Mutating an antibody Fv against an Hpt domain-containing protein

The starting design is an antibody Fv, a pair of heavy and light variable domains, with no reliably predicted position on its target. That target is an Hpt domain-containing protein from Thiospirochaeta perfilievii, possibly just one domain of it. All structures and binding effects described here are computed, not measured.

Target sequence: MEIMNISAFLEEMDNDYDDVNMIVTEFSESIKIQLQNMLEQLGRGDFTTLSREAHSIKGGARNVMAPRLESAAENLEFAAKDFNQNNIKKSLNNLSEEFLVFNKFITENLYINH

Starting design: VH: EVQLVQSGPELKKPGASVKVSCKASGYTSTFTLMNWVRQAPGQGLEWMGWIFIGIGQLTYADDFKGRFVFSLDTSVSTAYLQISSLKAEDTAVYYCERYFPEANWGQGTLVTVSS VL: DIQVTQSPSSLSASVGDRVTITCITSTDFSKFVNWYQQKPGKVPKLLISGASTLEPGVPSRFSGSGSGTDFTLTISSLQPEDVATYYCLQFYKGILTFGQGTKVEIK

Computed backbone of the complex, before any changes:
């Protein structure tokens, strides 16, 4: 699986680099907030709300054509719906690592290319 | 599998500064929540705050806003606690603790502040 | 303000006794209470996460329960190596709060 299909997303956005950069940056910043929220939701045992946050990240990742990040968010969503605390911890850790990979990739490949 | 190795004991005079290190050996860039915890002699555990590795967020407990500074050097997988303007009441063991995804503790660093 | 109160502050029991330590939190919404063991002169060790999940390698005589604001750590049959101070820890709204500790000794 690729980190992000930048060329396909650019084509979808009519090669508008400014719009692509804005959308991806807003998505990335949103994930930082959502990761913090999900740690608190894990701490409270609010797995229903945690699943909704993961679902939101999954949808955003699909929209920017980031299949690795989408898959990580889906796994977390399923773990939260299953109320499995150990799987939630593991899936949240994996989503966080995939986000770091994604964030480095967009910095190196979108920022530099713009 | 991650091990947290802290710097050795420190003997300081009031008004000095100290920097305690906490190196994560075996760590490879895991998204991690690191706590700093203080234990004064004969006292209980006291949460000082945390550093959210990966997104760079810091949170300090109210009593530790000011002279206590957390920092991180990801190139050497090391978290730091710096205490400035040391006071006698800062004498304690300072622990780093990986809270998430799994808990493990550094061995602790004794800081003694004495005239 | 978040408050976490442990009871008792200390206890003394015989080998084989059932020991119960309680932790009362000021929030009604937390299931995330961790229990830590600190033996004399040692670093703390996580025993139980998420109120009831036993950590790997922890003897089965340790158990945790509770919900809402009331949580318990139970040692079903106290052993000499269980002499320690036990702490509960609550996570709520980005803040971690330790209980004051319960010192457990053998008679």
């Amino acid at each position: 699986m690729e980190i992000m299909n930048i060329s396909a997303f650019l084509e979808e956005m009519d090669n508008d680099y400014d719009d692509v950069n804005m959308i991806v940056t807003e998505f990335s910043e949103s994930i930082k907030i959502q990761l913090q929220n999900m740690l608190e939701q894990l701490g409270r045992g609010d797995f229903t709300t945690l699943s909704r946050e993961a679902h939101s990240i999954k949808g955003g990742a699909r929209n920017v054509m980031a299949p690795r990040l989408e898959s990580a968010a889906e796994n977390l969503e399923f773990a939260a719906k299953d109320f499995n605390q150990n799987n939630i911890k593991k899936s949240l850790n994996n989503l966080s690592e995939e986000f770091l990979v994604f964030n480095k990739f967009i910095t190196e490949n979108l920022y530099i290319n713009h | 599998e991650v091990q947290l190795v802290q710097s050795g004991p420190e003997l300081k005079k009031p008004g000095a500064s100290v920097k305690v290190s906490c190196k994560a050996s075996g760590y490879t860039s895991t998204f991690t929540l690191m706590n700093w915890v203080r234990q004064a002699p004969g006292q209980g555990l006291e949460w000082m705050g945390w550093i959210f590795i990966g997104i760079g967020q810091l949170t300090y407990a109210d009593d530790f806003k000011g002279r206590f500074v957390f920092s991180l050097d990801t190139s050497v997988s090391t978290a730091y606690l710096q205490i400035s303007s040391l006071k006698a009441e800062d004498t304690a063991v300072y622990y780093c603790e990986r809270y998430f995804p799994e808990a493990n503790w550094g061995q602790g660093t004794l800081v003694t502040v004495s005239s | 303000d978040i408050q976490v109160t442990q009871s008792p502050s200390s206890l003394s029991a015989s080998v084989g006794d059932r020991v119960t330590i309680t932790c009362i939190t000021s929030t009604d919404f937390s299931k995330f209470v961790n229990w830590y063991q600190q033996k004399p002169g040692k670093v703390p060790k996580l025993l139980i996460s998420g109120a009831s999940t036993l950590e790997p390698g922890v003897p089965s005589r340790f158990s945790g329960s509770g919900s809402g604001t009331d949580f318990t750590l139970t040692i079903s049959s106290l052993q000499p190596e269980d002499v320690a101070t036990y702490y509960c820890l609550q996570f709520y709204k980005g803040i971690l709060t330790f209980g004051q500790g319960t010192k457990v000794e053998i008679k």

Binder residues carry H: for the heavy chain or L: for the light chain, and target residues have no prefix. Numbering is sequential along each chain.

Trial 1. Problem: What do L:F29V and L:F91Y do together? Solution: The variant ranks worse than the start. It shrinks a hydrophobic side chain in CDR-L1 and adds a hydroxyl to a ring in CDR-L3. Neither design has a dependable placement, so contacts cannot explain the result.

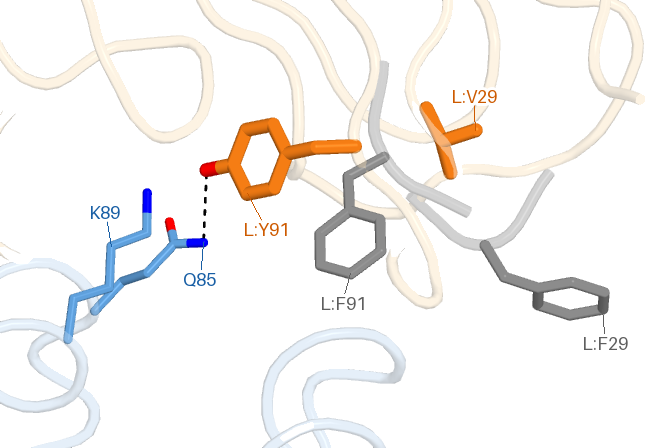
L:F91Y and L:F29V with target Q85 and K89, the old binder overlaid on the new pose; old side chains are gray, new ones orange and target residues blue. Only one of the repeated predictions is pictured each time, with dashes for its possible hydrogen bonds; only those that persist from model to model count as bonds in the text.

Trial 2. Problem: How does the start respond to H:F100E, L:F32L and L:K93Y? Solution: The combination is predicted to weaken binding. CDR-H3 trades a ring for an acid, CDR-L1 loses a ring, and CDR-L3 gains one in place of a positive charge. Where these residues meet the target remains uncertain.

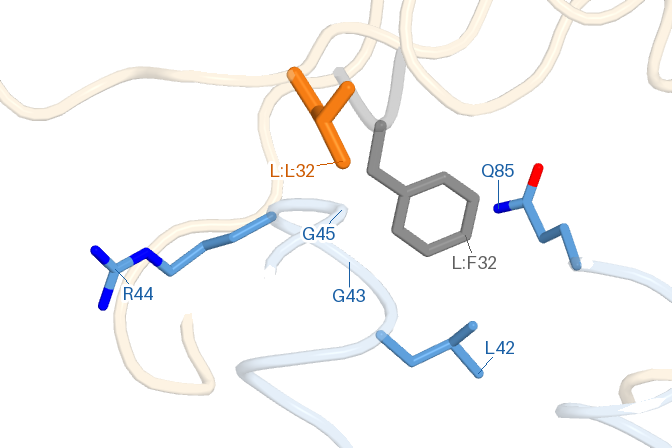
L:F32L with target L42, G43, R44, G45 and Q85.

Trial 3. Problem: What follows from H:L33M, H:Q57Y and H:P101W, one in each heavy-chain loop? Solution: These mutations are expected to reduce affinity. A flexible methionine and two large aromatic side chains offer surface to bury, yet no reliable binding arrangement emerges.

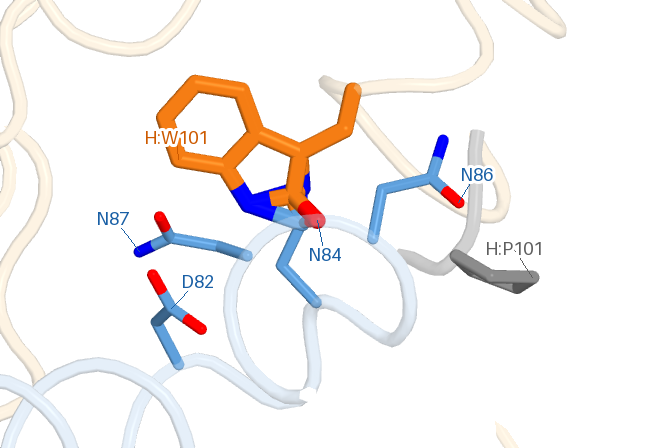
H:P101W with target D82, N84, N86 and N87, the old binder overlaid on the new pose.

Trial 4. Problem: How does H:S29V fare alongside H:P101Y? Solution: The pair ranks worse than the start. CDR-H1 becomes more hydrophobic, and CDR-H3 exchanges a backbone-constraining proline for tyrosine. With the placement still unsettled, the cause is unclear.

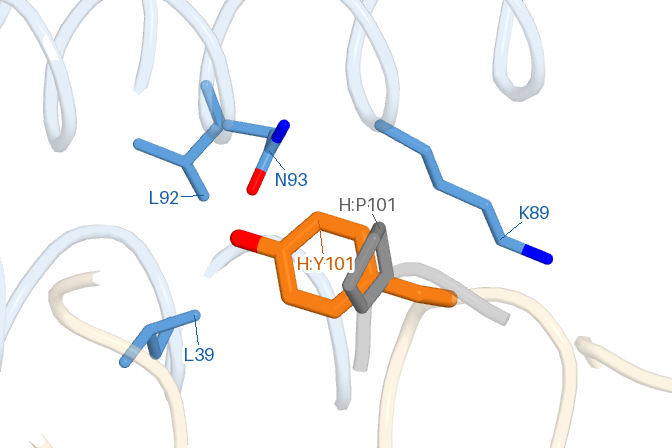
H:P101Y with target L39, K89, L92 and N93.

Trial 5. Problem: What is the effect of H:L33M with L:F91L? Solution: Binding is predicted to weaken. Both mutations change shape while keeping hydrophobic character, in CDR-H1 and CDR-L3 respectively, and there are no trustworthy contacts to compare.

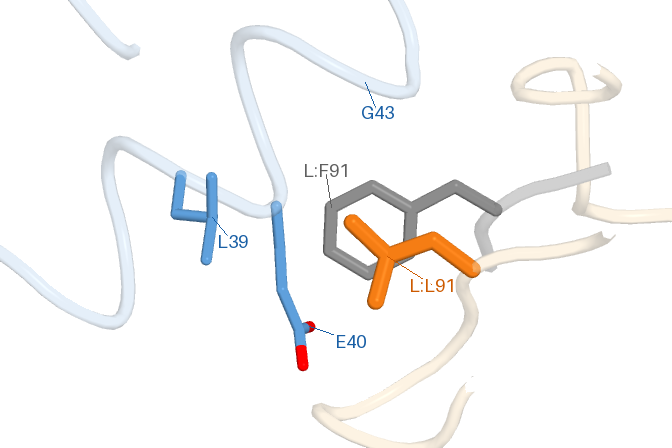
L:F91L with target L39, E40 and G43.

Trial 6. Problem: What happens with H:F52L and H:F100Y? Solution: They are expected to reduce affinity, so the start remains the best design so far. CDR-H2 loses a ring and CDR-H3 gains a hydroxyl, but the modelled complex is too uncertain to show why this matters.

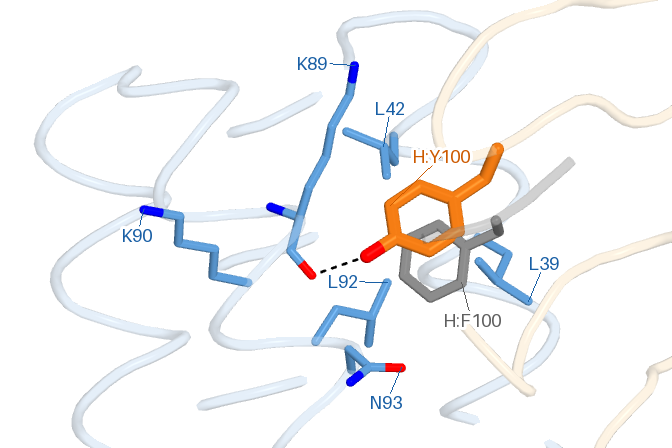
H:F100Y with target L39, L42, K89, K90, L92 and N93.

Trial 7. Problem: What does L:K31S, in CDR-L1, do alone? Solution: It ranks better and is carried forward. The Fv now has a credible placement, with L:S31 just grazing target E40. So faint a contact hardly explains the gain. Removing a long, charged lysine may let the loop settle against the target.

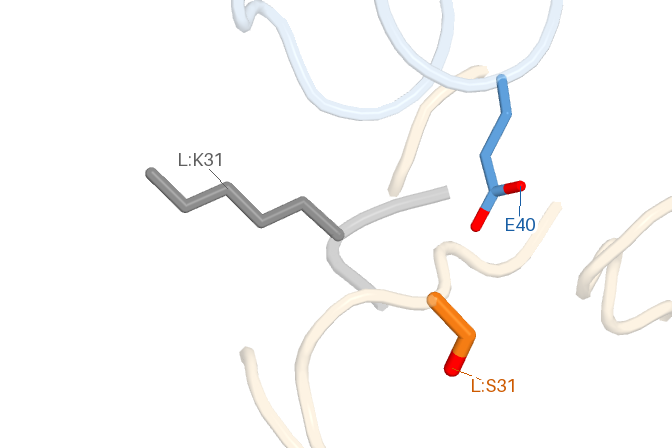
L:K31S with target E40, the old binder overlaid on the new pose.

Trial 8. Problem: With L:S31 in place, what comes of H:G54R, H:I55V and L:F91Y? Solution: The set is predicted to weaken binding greatly and is dropped. Beforehand, H:G54 in CDR-H2 brushes target F99 and L100, H:I55 rests against K32 and Q36, and L:F91 lies against E40. Afterward, the Fv can no longer be placed reliably. A bulky, charged arginine may fit poorly beside hydrophobic residues, but the shorter valine or the added hydroxyl could also be responsible.

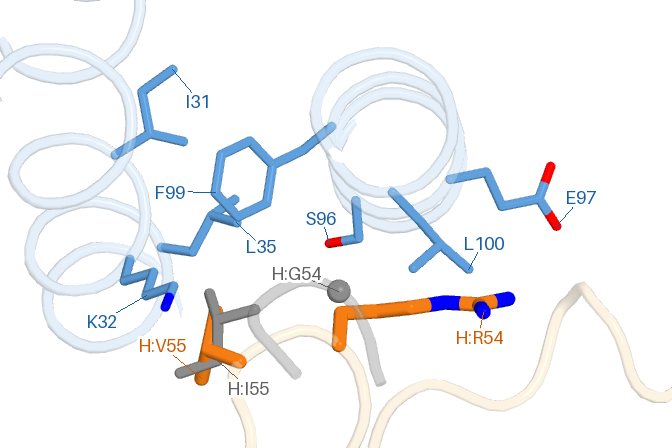
H:I55V and H:G54R with target I31, K32, L35, S96, E97, F99 and L100.

Trial 9. Problem: What comes of H:G54A and L:E55L? Solution: This pair is expected to enhance affinity, and both mutations are kept. H:A54 retains the light contacts that glycine makes with target F99 and L100 and also reaches S96. In CDR-H1, the H:T30 backbone gains a hydrogen bond to N93, H:F31 meets L92, and H:L33 meets L39. A methyl group plausibly suits this largely hydrophobic spot and may steady the loop. Position L:55 in CDR-L2 makes no lasting contact before or after, although losing its charge could help indirectly.

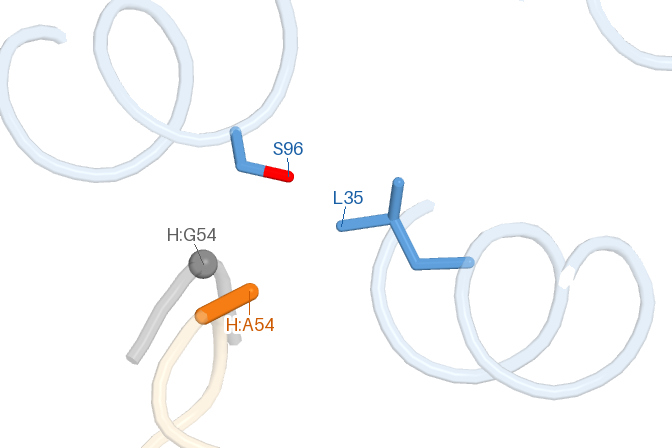
H:G54A with target L35 and S96.

Trial 10. Problem: How do H:P101F and L:F29I affect the best design so far? Solution: The variant ranks far worse. H:P101 only skims target K89, whereas H:F101 presses against N93. The Fv shifts, bringing H:T32 onto S96, while H:T30 leaves L100 and H:F31 leaves L39 and L92. Losing this hydrophobic packing probably outweighs the new contacts. Position L:29 has no stable contact in either form, but its mutation may still contribute.

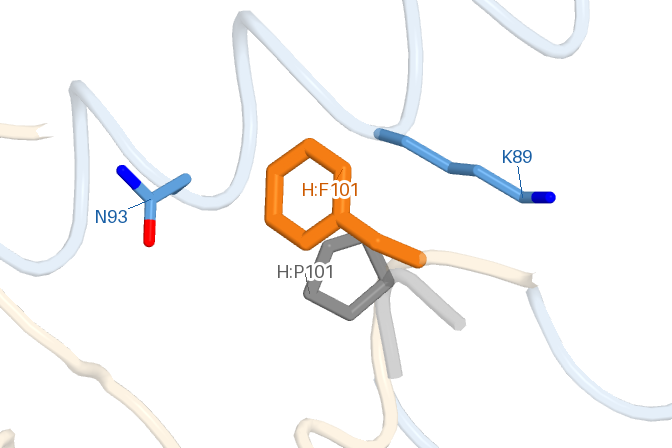
H:P101F with target K89 and N93.

Trial 11. Problem: What do H:F31M and H:A54E do together? Solution: They are expected to reduce affinity sharply. In the best design so far, H:F31 nestles against target L35, M38, L39, L92 and S96, and H:A54 lightly touches S96, F99 and L100. The variant has no dependable placement. Removing a ring from a hydrophobic patch and putting an acid beside that patch are both plausible causes, and this trial cannot separate them.

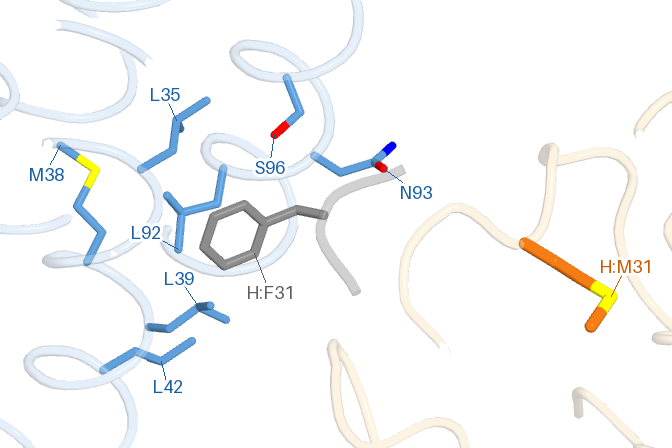
H:F31M with target L35, M38, L39, L42, L92, N93 and S96, the variant overlaid on the earlier design's pose.

Trial 12. Problem: What does L:K93N, in CDR-L3, do alone? Solution: It is predicted to weaken binding and is set aside. Lysine and asparagine both make a backbone hydrogen bond to target E40, so the visible differences lie elsewhere. H:T32 gains a hydrogen bond to N93 and contact with S96, and H:P101 settles against N93. Meanwhile, H:T30 loses its backbone bond to N93 and its contact with L100, and H:F31 leaves L39. This exchange appears unfavorable overall.

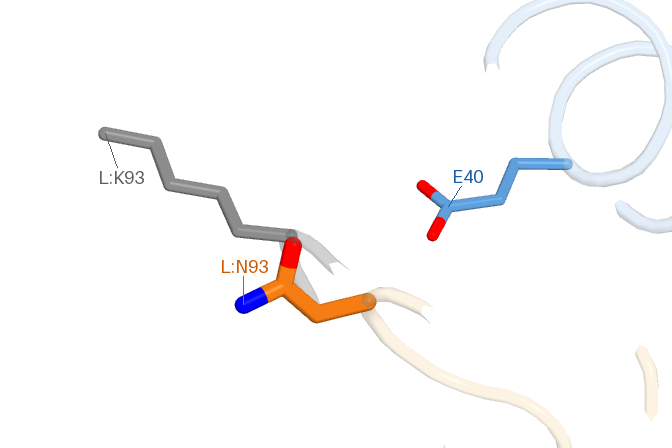
L:K93N with target E40.

Trial 13. Problem: What happens when H:L33Y accompanies L:K93N? Solution: The pair ranks far better than the best design so far, and both mutations are carried forward. H:L33 rests against target L39, yet H:Y33 has no persistent contact, and the backbone bond from L:K93 to E40 gives way to a slight touch from L:N93. H:T30 and the H:F31 backbone gain hydrogen bonds to E97, and H:T32 packs against it. H:T30 loses packing with E97 and L100, as does H:F31 with L39. Since L:K93N alone ranks worse, the tyrosine makes the difference, at least alongside that asparagine. It may act indirectly, by repositioning CDR-H1 around E97.

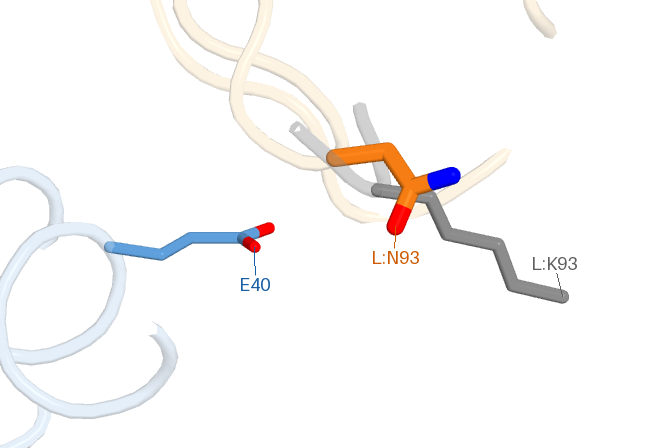
L:K93N with target E40.

Trial 14. Problem: What is the effect of L:G94K in CDR-L3? Solution: This mutation is predicted to weaken binding greatly and is not kept. Glycine scarcely reaches target Q36, while lysine lies against it. Packing also appears between H:T30 and E97, and from H:Y33 and H:Y99 to L39. However, H:F31 loses its backbone bond to E97, H:F52 leaves L39, and H:Y99 leaves K89. The loop may need glycine's small size or backbone freedom for the rest of the interface to sit well.

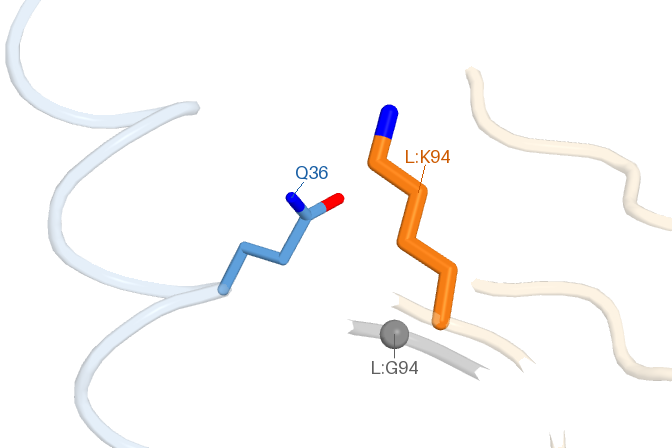
L:G94K with target Q36.

Trial 15. Problem: What follows from H:T32V, H:M34A and H:A103D? Solution: Together they are expected to enhance affinity, and all are kept. H:T32 packs against target E97, whereas the nonpolar H:V32 lightly touches N93, S96 and L100. Position H:34 has no lasting contact either way, and H:D103 in CDR-H3 gives up alanine's slight touch on K89. Elsewhere, H:T30 gains packing with E97, H:Y33 with L39 and H:I55 with Q36, while H:F31 loses its backbone bond to E97 and H:I53 leaves L100. The benefit may come from the loops resettling, and no single mutation can be credited.

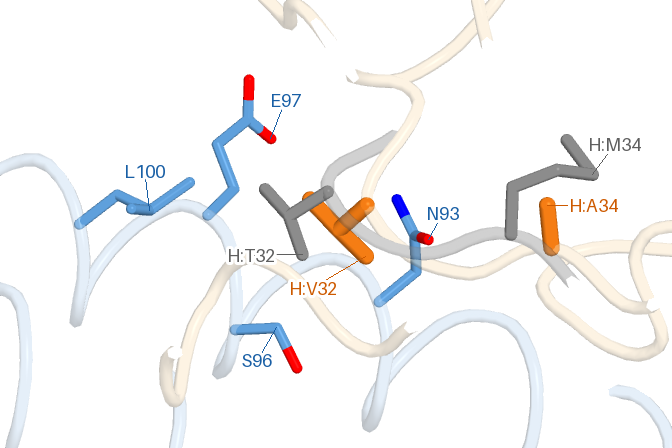
H:T32V and H:M34A with target N93, S96, E97 and L100.

The design from trial 15 is the best overall. It ranks far better than the start and has a confidently predicted interface. It carries H:T32V, H:L33Y, H:M34A, H:G54A, H:A103D, L:K31S, L:E55L and L:K93N.

Final design: VH: EVQLVQSGPELKKPGASVKVSCKASGYTSTFVYANWVRQAPGQGLEWMGWIFIAIGQLTYADDFKGRFVFSLDTSVSTAYLQISSLKAEDTAVYYCERYFPEDNWGQGTLVTVSS VL: DIQVTQSPSSLSASVGDRVTITCITSTDFSSFVNWYQQKPGKVPKLLISGASTLLPGVPSRFSGSGSGTDFTLTISSLQPEDVATYYCLQFYNGILTFGQGTKVEIK

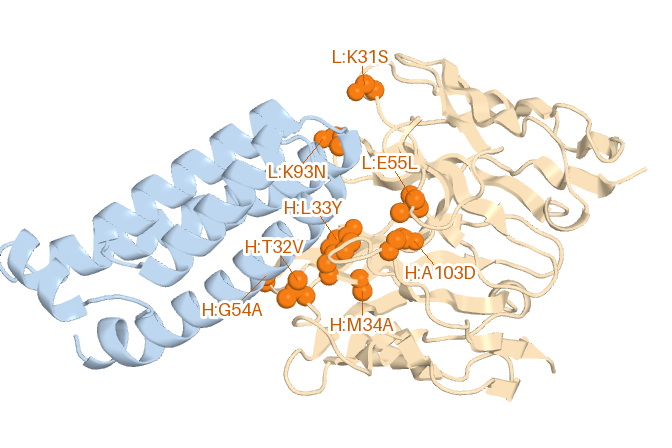
The whole final complex, with the target pale blue, the binder pale orange and side chains that differ from the start as orange spheres.

On this helical target, the predictions favor aromatic and other hydrophobic side chains over the patch formed by L35, L39, L42, L92, F99 and L100. H:Y33, H:W50, H:F52 and H:F100 converge on L39, with H:F52 extending to L35 and H:F100 to L42 and L92. H:Y99 also covers L42. H:I55 lies against K32, L35, Q36 and F99, the small H:A54 against S96 and L100, and H:P101 against K90 and N93.

Around this patch, the predictions favor short polar side chains and accessible backbone. H:T30 hydrogen-bonds to target E97 and, through its backbone, to N93. The framework residue L:S49 bonds to Q85, and the backbones of L:N93 and L:G94 bond to E40. Nearby, the rings of L:F32 and L:F91 cover G43, with L:F32 also reaching R44.

The best-isolated preferences are serine over lysine at L:31, glycine over lysine at L:94, and tyrosine over leucine at H:33 when L:N93 is present. The predictions disfavor L:K93N without that tyrosine. More tentatively, because these mutations come only in combinations, they argue against a long, charged side chain at H:54, an aromatic one at H:101, and replacing H:F31, H:F52, H:I55, H:F100, L:F32 or L:F91. They also caution against adding bulk for one new contact when established contacts elsewhere are lost.